# Mutating a nanobody against ExbD/TolR

The target is the biopolymer transport protein ExbD/TolR from Pseudomonadota.

Target sequence: MVTLVVDFDNSLTWNGQPINGEADLQAHLREIASGPEASRPEFHLQPNRLADYKTVIHVMADAQRLGVTKLVIVGQEQFADGK

Starting nanobody, numbered sequentially along the chain: EVQLVESGGGTVQPGGSLRLSCEVSGTNFTIQVMGWDRQAPGKQRELVATIFRSGFIMYADSVKGRFAISRDKDKNTVYLEMNNLKPEDTAVYYCDVVFNYPDDDLLEDSWGQGTQVTVSS

Predicted complex (target, then binder):
Amino acid sequence: MVTLVVDFDNSLTWNGQPINGEADLQAHLREIASGPEASRPEFHLQPNRLADYKTVIHVMADAQRLGVTKLVIVGQEQFADGK
Amino acid sequence: EVQLVESGGGTVQPGGSLRLSCEVSGTNFTIQVMGWDRQAPGKQRELVATIFRSGFIMYADSVKGRFAISRDKDKNTVYLEMNNLKPEDTAVYYCDVVFNYPDDDLLEDSWGQGTQVTVSS
């Protein structure tokens, strides 16, 4: 499982490590979208409630178009799935 | 270049409905995301609704259940159906797109000039 945090200042943290710009993000996304489907990790996007929504949208767009298929958005809010 | 043409804004009474549309024109690009933002006087611009090329849709909590976003895949047109409008929905609504050119992996943004929606009694 990979966790990408979008912080209030729009900085990105990939499993606790800083991401330096969109090109760096894309390289990480390409890596996890490569190889056999069964070996690809879940990608969890965790936006801070104060994060710029445009940054979140760009991250999601990059993930989806680069082939990340196991994308989950983890909100601070209520979107409980049940149990 | 990428150009956006918005329509459908106006003035309605509370409980009314409006349908916004935005046609995106130009060549040699791939649209990844289409959506709507809004900005009320004295407030920051906020997301209203977005639809991804994958078909994934997001709504702001304040409009969920009242607004519906859709797109016409053949015409690069996005729609926002706004129902049960409230005074707090009064704002300038902006169509926006996120896209890339074929030889450029970096995403770019473009947005329209905005259309006024006013909900008043």
């Amino acid at each position: 499982m990979v966790t990408l945090v979008v912080d209030f200042d729009n900085s990105l943290t990939w499993n606790g490590q800083p991401i330096n710009g969109e090109a760096d993000l894309q390289a990480h996304l390409r890596e996890i979208a490569s190889g056999p489907e069964a070996s690809r990790p879940e990608f969890h996007l965790q936006p801070n409630r104060l994060a710029d929504y445009k940054t979140v949208i760009h991250v999601m767009a990059d993930a989806q178009r680069l082939g990340v298929t196991k994308l989950v958005i983890v909100g601070q809010e209520q979107f409980a799935d049940g149990k | 270049e990428v150009q956006l043409v918005e329509s459908g804004g106006g003035t309605v009474q509370p409980g009314g409905s409006l349908r916004l549309s935005c046609e995106v024109s130009g060549t040699n690009f791939t649209i990844q995301v289409m959506g709507w933002d809004r900005q009320a006087p004295g407030k920051q611009r906020e997301l209203v609704a977005t639809i991804f090329r994958s078909g994934f849709i997001m709504y702001a909590d304040s409009v969920k259940g009242r607004f519906a976003i859709s797109r016409d895949k053949d015409k690069n047109t996005v729609y926002l159906e706004m129902n049960n409008l409230k005074p707090e929905d009064t704002a300038v609504y902006y169509c926006d797109v996120v896209f890339n050119y074929p030889d450029d992996d970096l995403l770019e943004d473009s947005w329209g000039q905005g259309t006024q929606v006013t909900v008043s009694s």

All structures here are models, and every effect on binding is inferred by computation from the predicted interface rather than measured.

## CDR3 and its neighbours on the target's helices

The L106→M mutant is predicted to bind about as tightly as the starting design. The binder's L106, in CDR3, rests against target E22, and methionine does the same. Exchanging one flexible nonpolar side chain for another adds nothing that complements the glutamate's charge, so the starting design is retained.

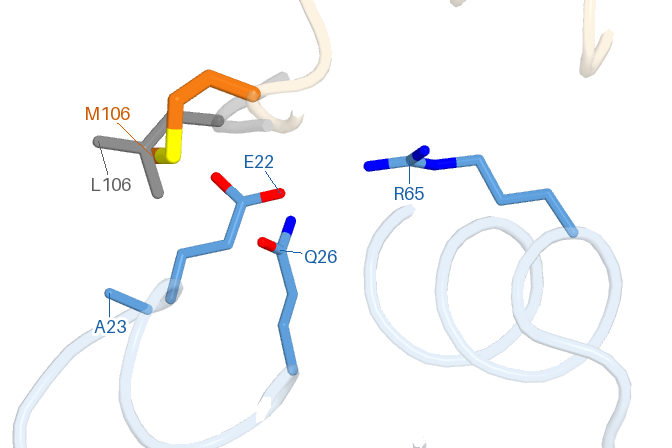
L106→M beside target E22, A23, Q26 and R65, with the old side chain in gray, the new one in orange and target residues in blue. The close-ups each come from a single predicted structure, whose polar contacts are dashed; a bond that most other predictions lack is treated as absent in the text.

D109→A is expected to reduce affinity relative to the starting design. In CDR3, D109 forms a salt bridge with target K54 and both hydrogen-bonds to and lies against target H58. Alanine makes no lasting contact with the target, and a salt bridge from binder D96 to K54 disappears too. A methyl group can neither pair with a charge nor accept a hydrogen bond, which probably accounts for the drop. D109 stays.

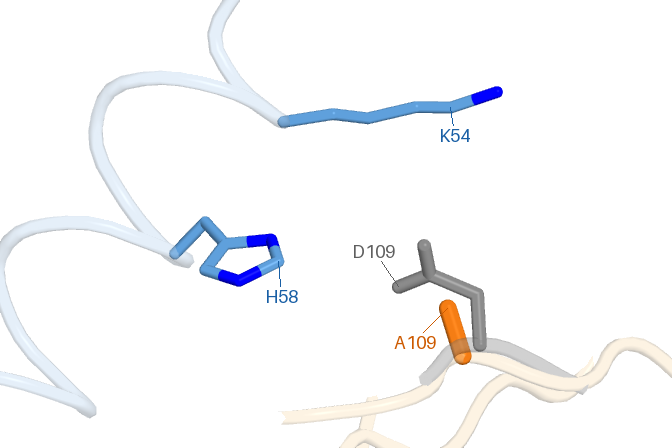
D109→A with target K54 and H58.

The double mutant F52→I/L106→Y is a poorer predicted binder than the starting design. The ring of F52, in CDR2, covers target I57, M60, A61 and Q64, whereas isoleucine reaches only M60. Y106 merely brushes target E22, Q26 and R65. Binder Q32 gains contact with target A61 and hydrogen bonds to Q64, but binder D37 and D109 lose their packing against target Y53 and H58, respectively. Reduced coverage of a largely nonpolar patch is a plausible cause, although the two mutations cannot be separated. Neither is kept.

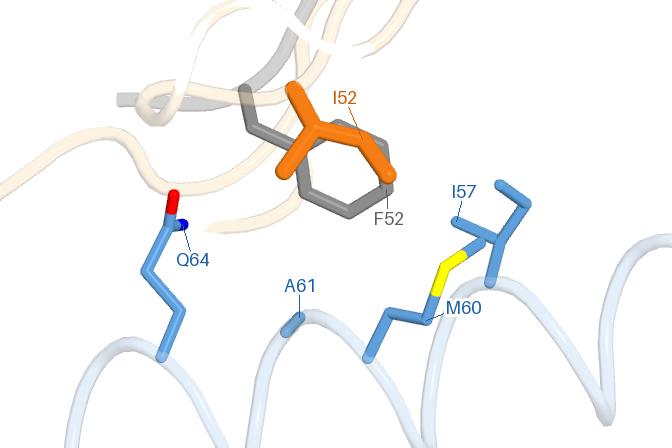
F52→I with target I57, M60, A61 and Q64.

With L107→S, predicted binding is weaker than for the starting design. This CDR3 leucine nestles among target H58, A61, D62 and R65 while its backbone hydrogen-bonds to target E22. Serine trades all of that for a hydrogen bond to H58. New contacts from binder V33 to target A61 and from binder N100 to target R65 do not make up the difference. The site appears to need more nonpolar bulk than serine offers, and leucine remains.

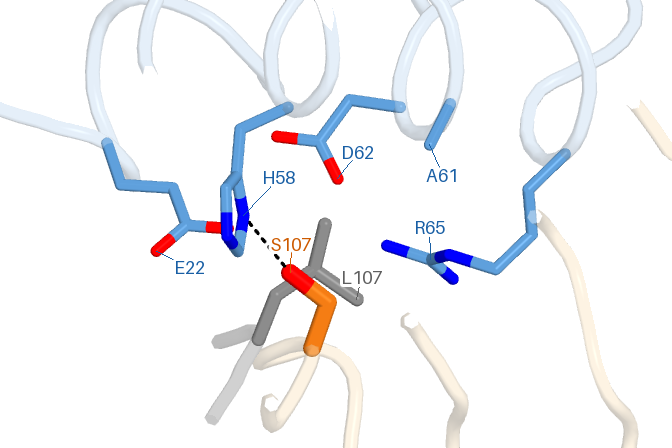
L107→S among target E22, H58, A61, D62 and R65.

L107→Y/D109→E scores far below the starting design and is discarded. The model cannot place this mutant on the target with any confidence, so there are no new contacts to interpret. Both original CDR3 residues touch target H58, and both replacements are larger. They may disrupt the fit there, but this is conjecture, and either mutation could be responsible.

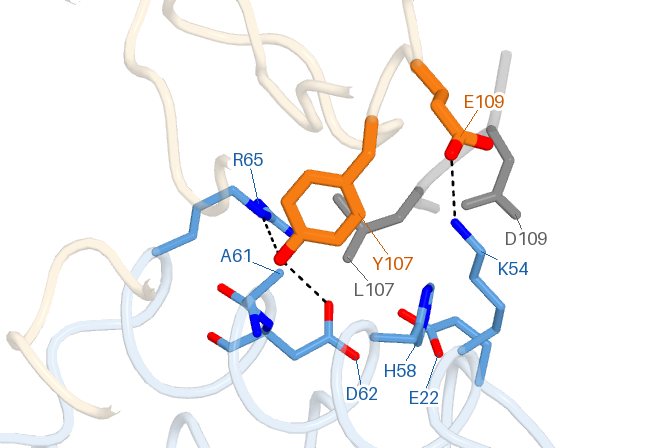
L107→Y/D109→E with target E22, K54, H58, A61, D62 and R65.

L106→W leaves predicted affinity essentially unchanged. Tryptophan leans on target E22 as leucine does, and framework residue D61 of the binder picks up a contact with target Q78. Position 106 seems to have room for a large side chain without rewarding size alone. The starting design is still the best design so far.

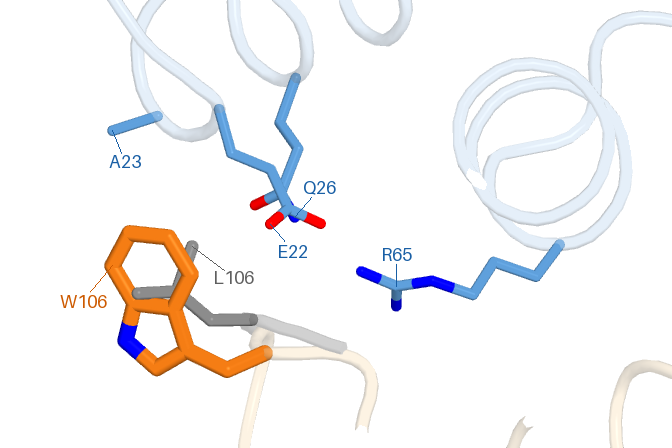
L106→W near target E22, A23, Q26 and R65.

The L107→F mutant is predicted to bind more weakly than the starting design. Phenylalanine still meets target A61, D62 and R65, but gives up the contact with H58 and the backbone hydrogen bond to E22. Binder F52 also loses touch with target Q64. Taken with the serine result, this suggests that shape matters at 107 as well as hydrophobicity, with a branched leucine fitting better than a flat ring. The mutation is dropped.

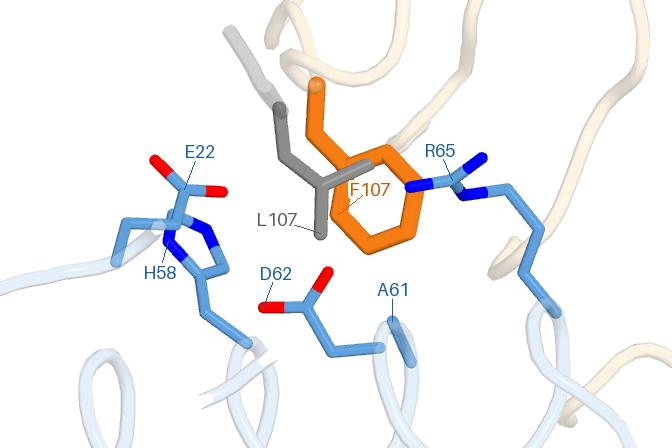
L107→F among target E22, H58, A61, D62 and R65.

Q32→D/D105→M scores below the starting design. Q32, in CDR1, lies against target R65, while the shorter aspartate hardly reaches it despite having the complementary charge. In CDR3, M105 preserves the backbone hydrogen bonds to target Q26 and R65 but cannot form D105's salt bridge to target R30. Binder L107 loses its contact with R65 as well. Both the missing charge pair and the looser fit around R65 could contribute, and neither mutation is carried forward.

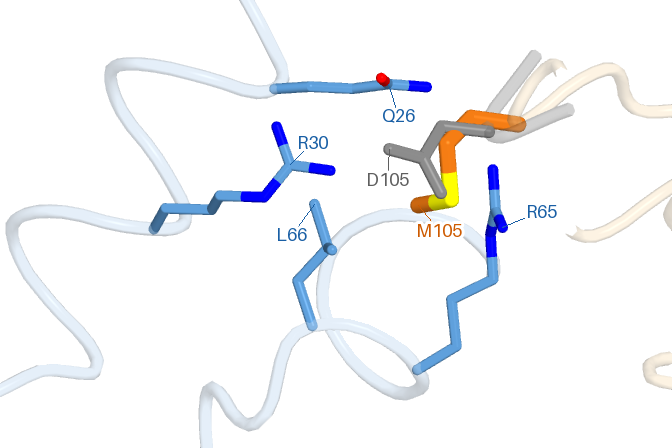
D105→M with target Q26, R30, R65 and L66.

## CDR2 and the surface around target I57 and Q64

F52→V/F56→L is expected to reduce affinity compared with the starting design. Both CDR2 rings give way to smaller aliphatic groups, and the binder shifts on the target. V52 keeps target M60 and Q64 but loses I57 and A61. Where F56 touches target M60 and I73, L56 touches L71, I73 and Q78.

Binder Q32 and V33 now reach target A61, and binder R53 reaches Q64, but in CDR3, L106 parts from target E22 and L107 from R65. The rings may help seat the whole nanobody, though their separate roles are unresolved. Both phenylalanines stay.

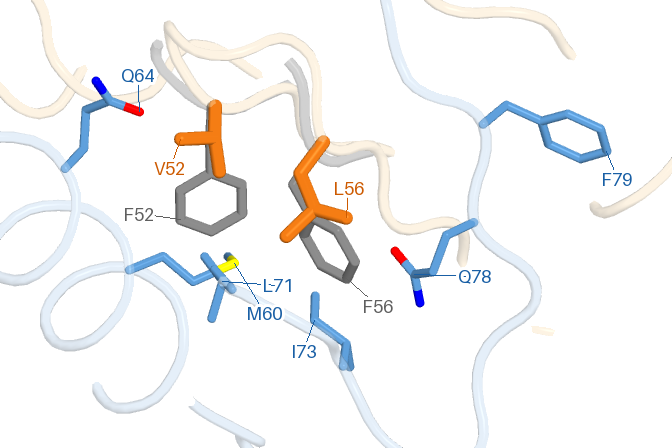
F52→V/F56→L with target M60, Q64, L71, I73, Q78 and F79, the old binder being superimposed on the new pose.

T50→V/D96→Y is predicted to bind more tightly than the starting design. In CDR2, T50 only grazes target I57, whereas valine, similar in shape but with a methyl in place of the hydroxyl, sits against it. At the base of CDR3, Y96 gives up the aspartate's salt bridge to target K54 and makes just glancing contact with target Y53, K54, I57 and H58. Binder M58 loses contact with target M60.

A less polar environment for target I57 may explain the gain, but neither mutation is tested alone. The D96 salt bridge is evidently dispensable in this combination. This mutant becomes the best design so far, and subsequent mutants carry V50 and Y96.

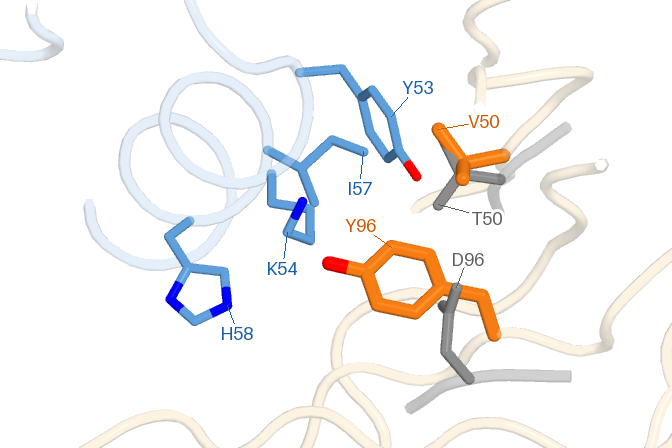
T50→V/D96→Y with target Y53, K54, I57 and H58.

Adding V33→L gives a poorer predicted binder than the best design so far. Valine and leucine at this CDR1 position both touch target I57, so the contacts do not explain the loss. The longer side chain may simply fit less comfortably. V33 is retained.

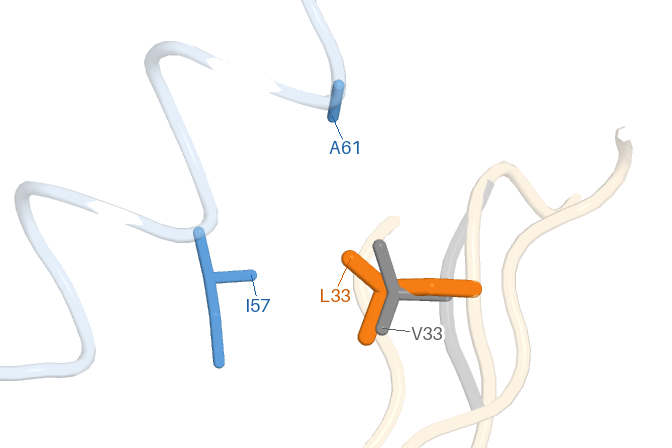
V33→L with target I57 and A61.

S54→Q scores about level with the best design so far. The CDR2 serine hydrogen-bonds to target Q64, while glutamine lies against that residue without the bond. The extra surface contact may offset the lost polar interaction. With no predicted gain, S54 stays.

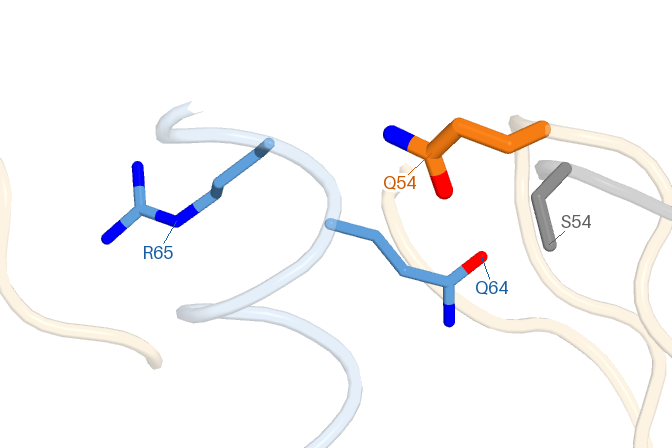
S54→Q with target Q64 and R65.

## CDR3 around target H58 and E22

For L107→R/D109→G, predicted binding is weaker than for the best design so far. In that design, L107 touches target H58, A61, D62 and R65, and D109 still hydrogen-bonds to H58, though it no longer pairs with target K54. Neither arginine nor glycine holds a consistent contact, even with the acidic target D62 available to the arginine.

Binder D105 also loses its bonds to target Q26 and R30, and binder Q32 moves from target R65 to A61. New contacts from binder Y96 to target I57 and binder L106 to A61 do not compensate. CDR3 seems to lose its seating, consistent with the earlier single mutants at both positions, and the pair is rejected.

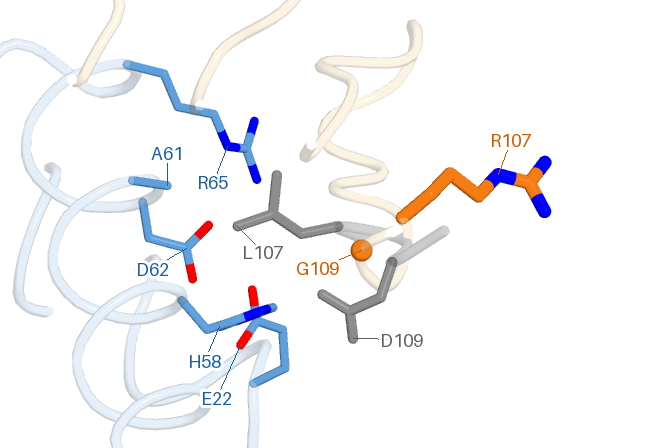
L107→R/D109→G with target E22, H58, A61, D62 and R65.

L106→H is expected to enhance affinity over the best design so far. Histidine keeps leucine's contact with target E22 and adds a hydrogen bond to it, while neighbouring binder D105 now rests against target R65. An imidazole can donate a hydrogen bond to a carboxylate. Leucine and methionine cannot, and neither tryptophan nor tyrosine forms that bond in its model, so a well-placed donor is the likely advantage. H106 joins V50 and Y96 in the new best design so far.

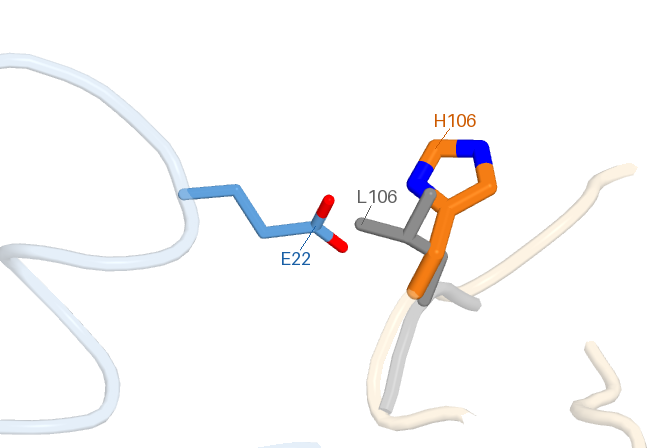
L106→H with target E22.

## Side chains along the target's I57–M60 face

F52→V/Y96→W is predicted to bind much more weakly than the best design so far. W96 sits more fully against target K54 and I57 than tyrosine does, but V52 only skims target M60 and Q64 and leaves I57 and A61. Binder Q32 again gains contact with target A61 and hydrogen bonds to Q64. Meanwhile, packing is lost between binder L47 and target I57, binder D105 and target R65, and binder H106 and target E22.

The result matches the other mutants lacking F52, although tryptophan could also be crowding the interface. F52 and Y96 are kept.

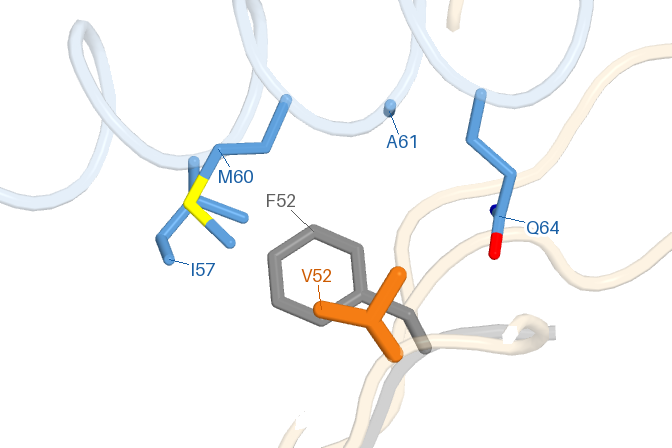
F52→V with target I57, M60, A61 and Q64.

F56→Y/V98→F scores far below the best design so far and is set aside. Y56 touches target M60 and I73 just as phenylalanine does, with no hydrogen bond to the target for its hydroxyl. In CDR3, F98 keeps valine's contact with target H58 and extends to I57. Binder M58 regains target M60, but binder L47, D61 and D105 lose their packing against target I57, E77 and R65, respectively.

The local contacts do not explain so large a drop. An unpaired hydroxyl or an oversized ring at 98 could be responsible, and this mutant cannot distinguish them.

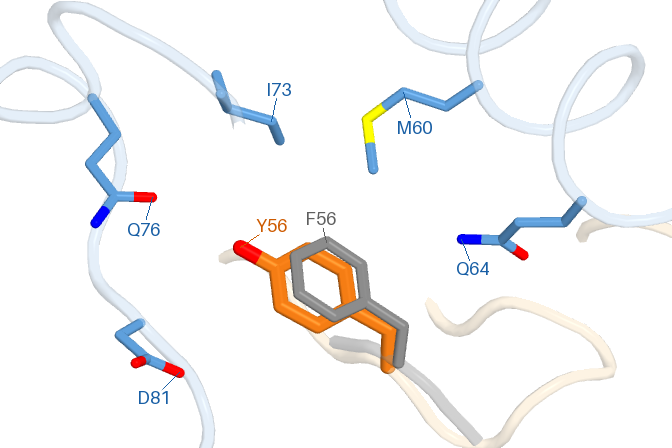
F56→Y with target M60, Q64, I73, Q76 and D81.

## What the target wants from a binder

The best design overall carries T50→V/D96→Y/L106→H. It is predicted to bind more tightly than the starting nanobody, and its interface is modelled with confidence.

Final sequence: EVQLVESGGGTVQPGGSLRLSCEVSGTNFTIQVMGWDRQAPGKQRELVAVIFRSGFIMYADSVKGRFAISRDKDKNTVYLEMNNLKPEDTAVYYCYVVFNYPDDDHLEDSWGQGTQVTVSS

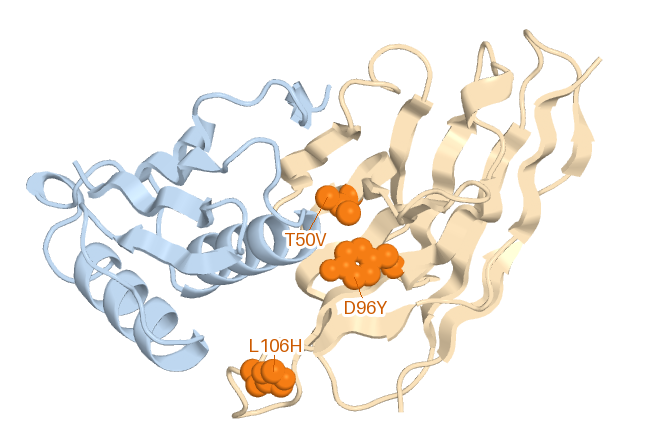
The whole final complex, with the target in pale blue, the binder in pale orange and the side chains that differ from the start as orange spheres.

The predictions favor close-fitting nonpolar cover over target I57, M60 and A61. The binder supplies it with compact valines at 33 and 50 and a phenylalanine at 52, joined by F56 against target M60 and I73 and V98 against target H58. V50 and Y96 are supported only as a pair. Every mutant lacking F52 is a poorer predicted binder, though each also carries another mutation.

In CDR3, the predictions favor a branched leucine at 107, an aspartate at 109 to hydrogen-bond with target H58, and a histidine at 106 to hydrogen-bond with target E22. They also support keeping the acidic D105, which pairs with target R30 and R65 in the final model, although it is never changed alone.

That model also places binder D37 and L47 against target Y53 and binder W111 against target K54. The backbones of binder I57, Y59 and D61 hydrogen-bond with those of target G82, A80 and Q78, respectively. No mutation tests these positions directly.

The predictions argue against shrinking 52, lengthening 33, removing the aspartate at 109, or putting a small polar or aromatic residue at 107. They also disfavor combining Y56 with F98. Glutamine at 54 and methionine or tryptophan at 106 bring no predicted gain over the starting residues. On this surface, the models reward matching shape and well-placed polar partners more than added bulk.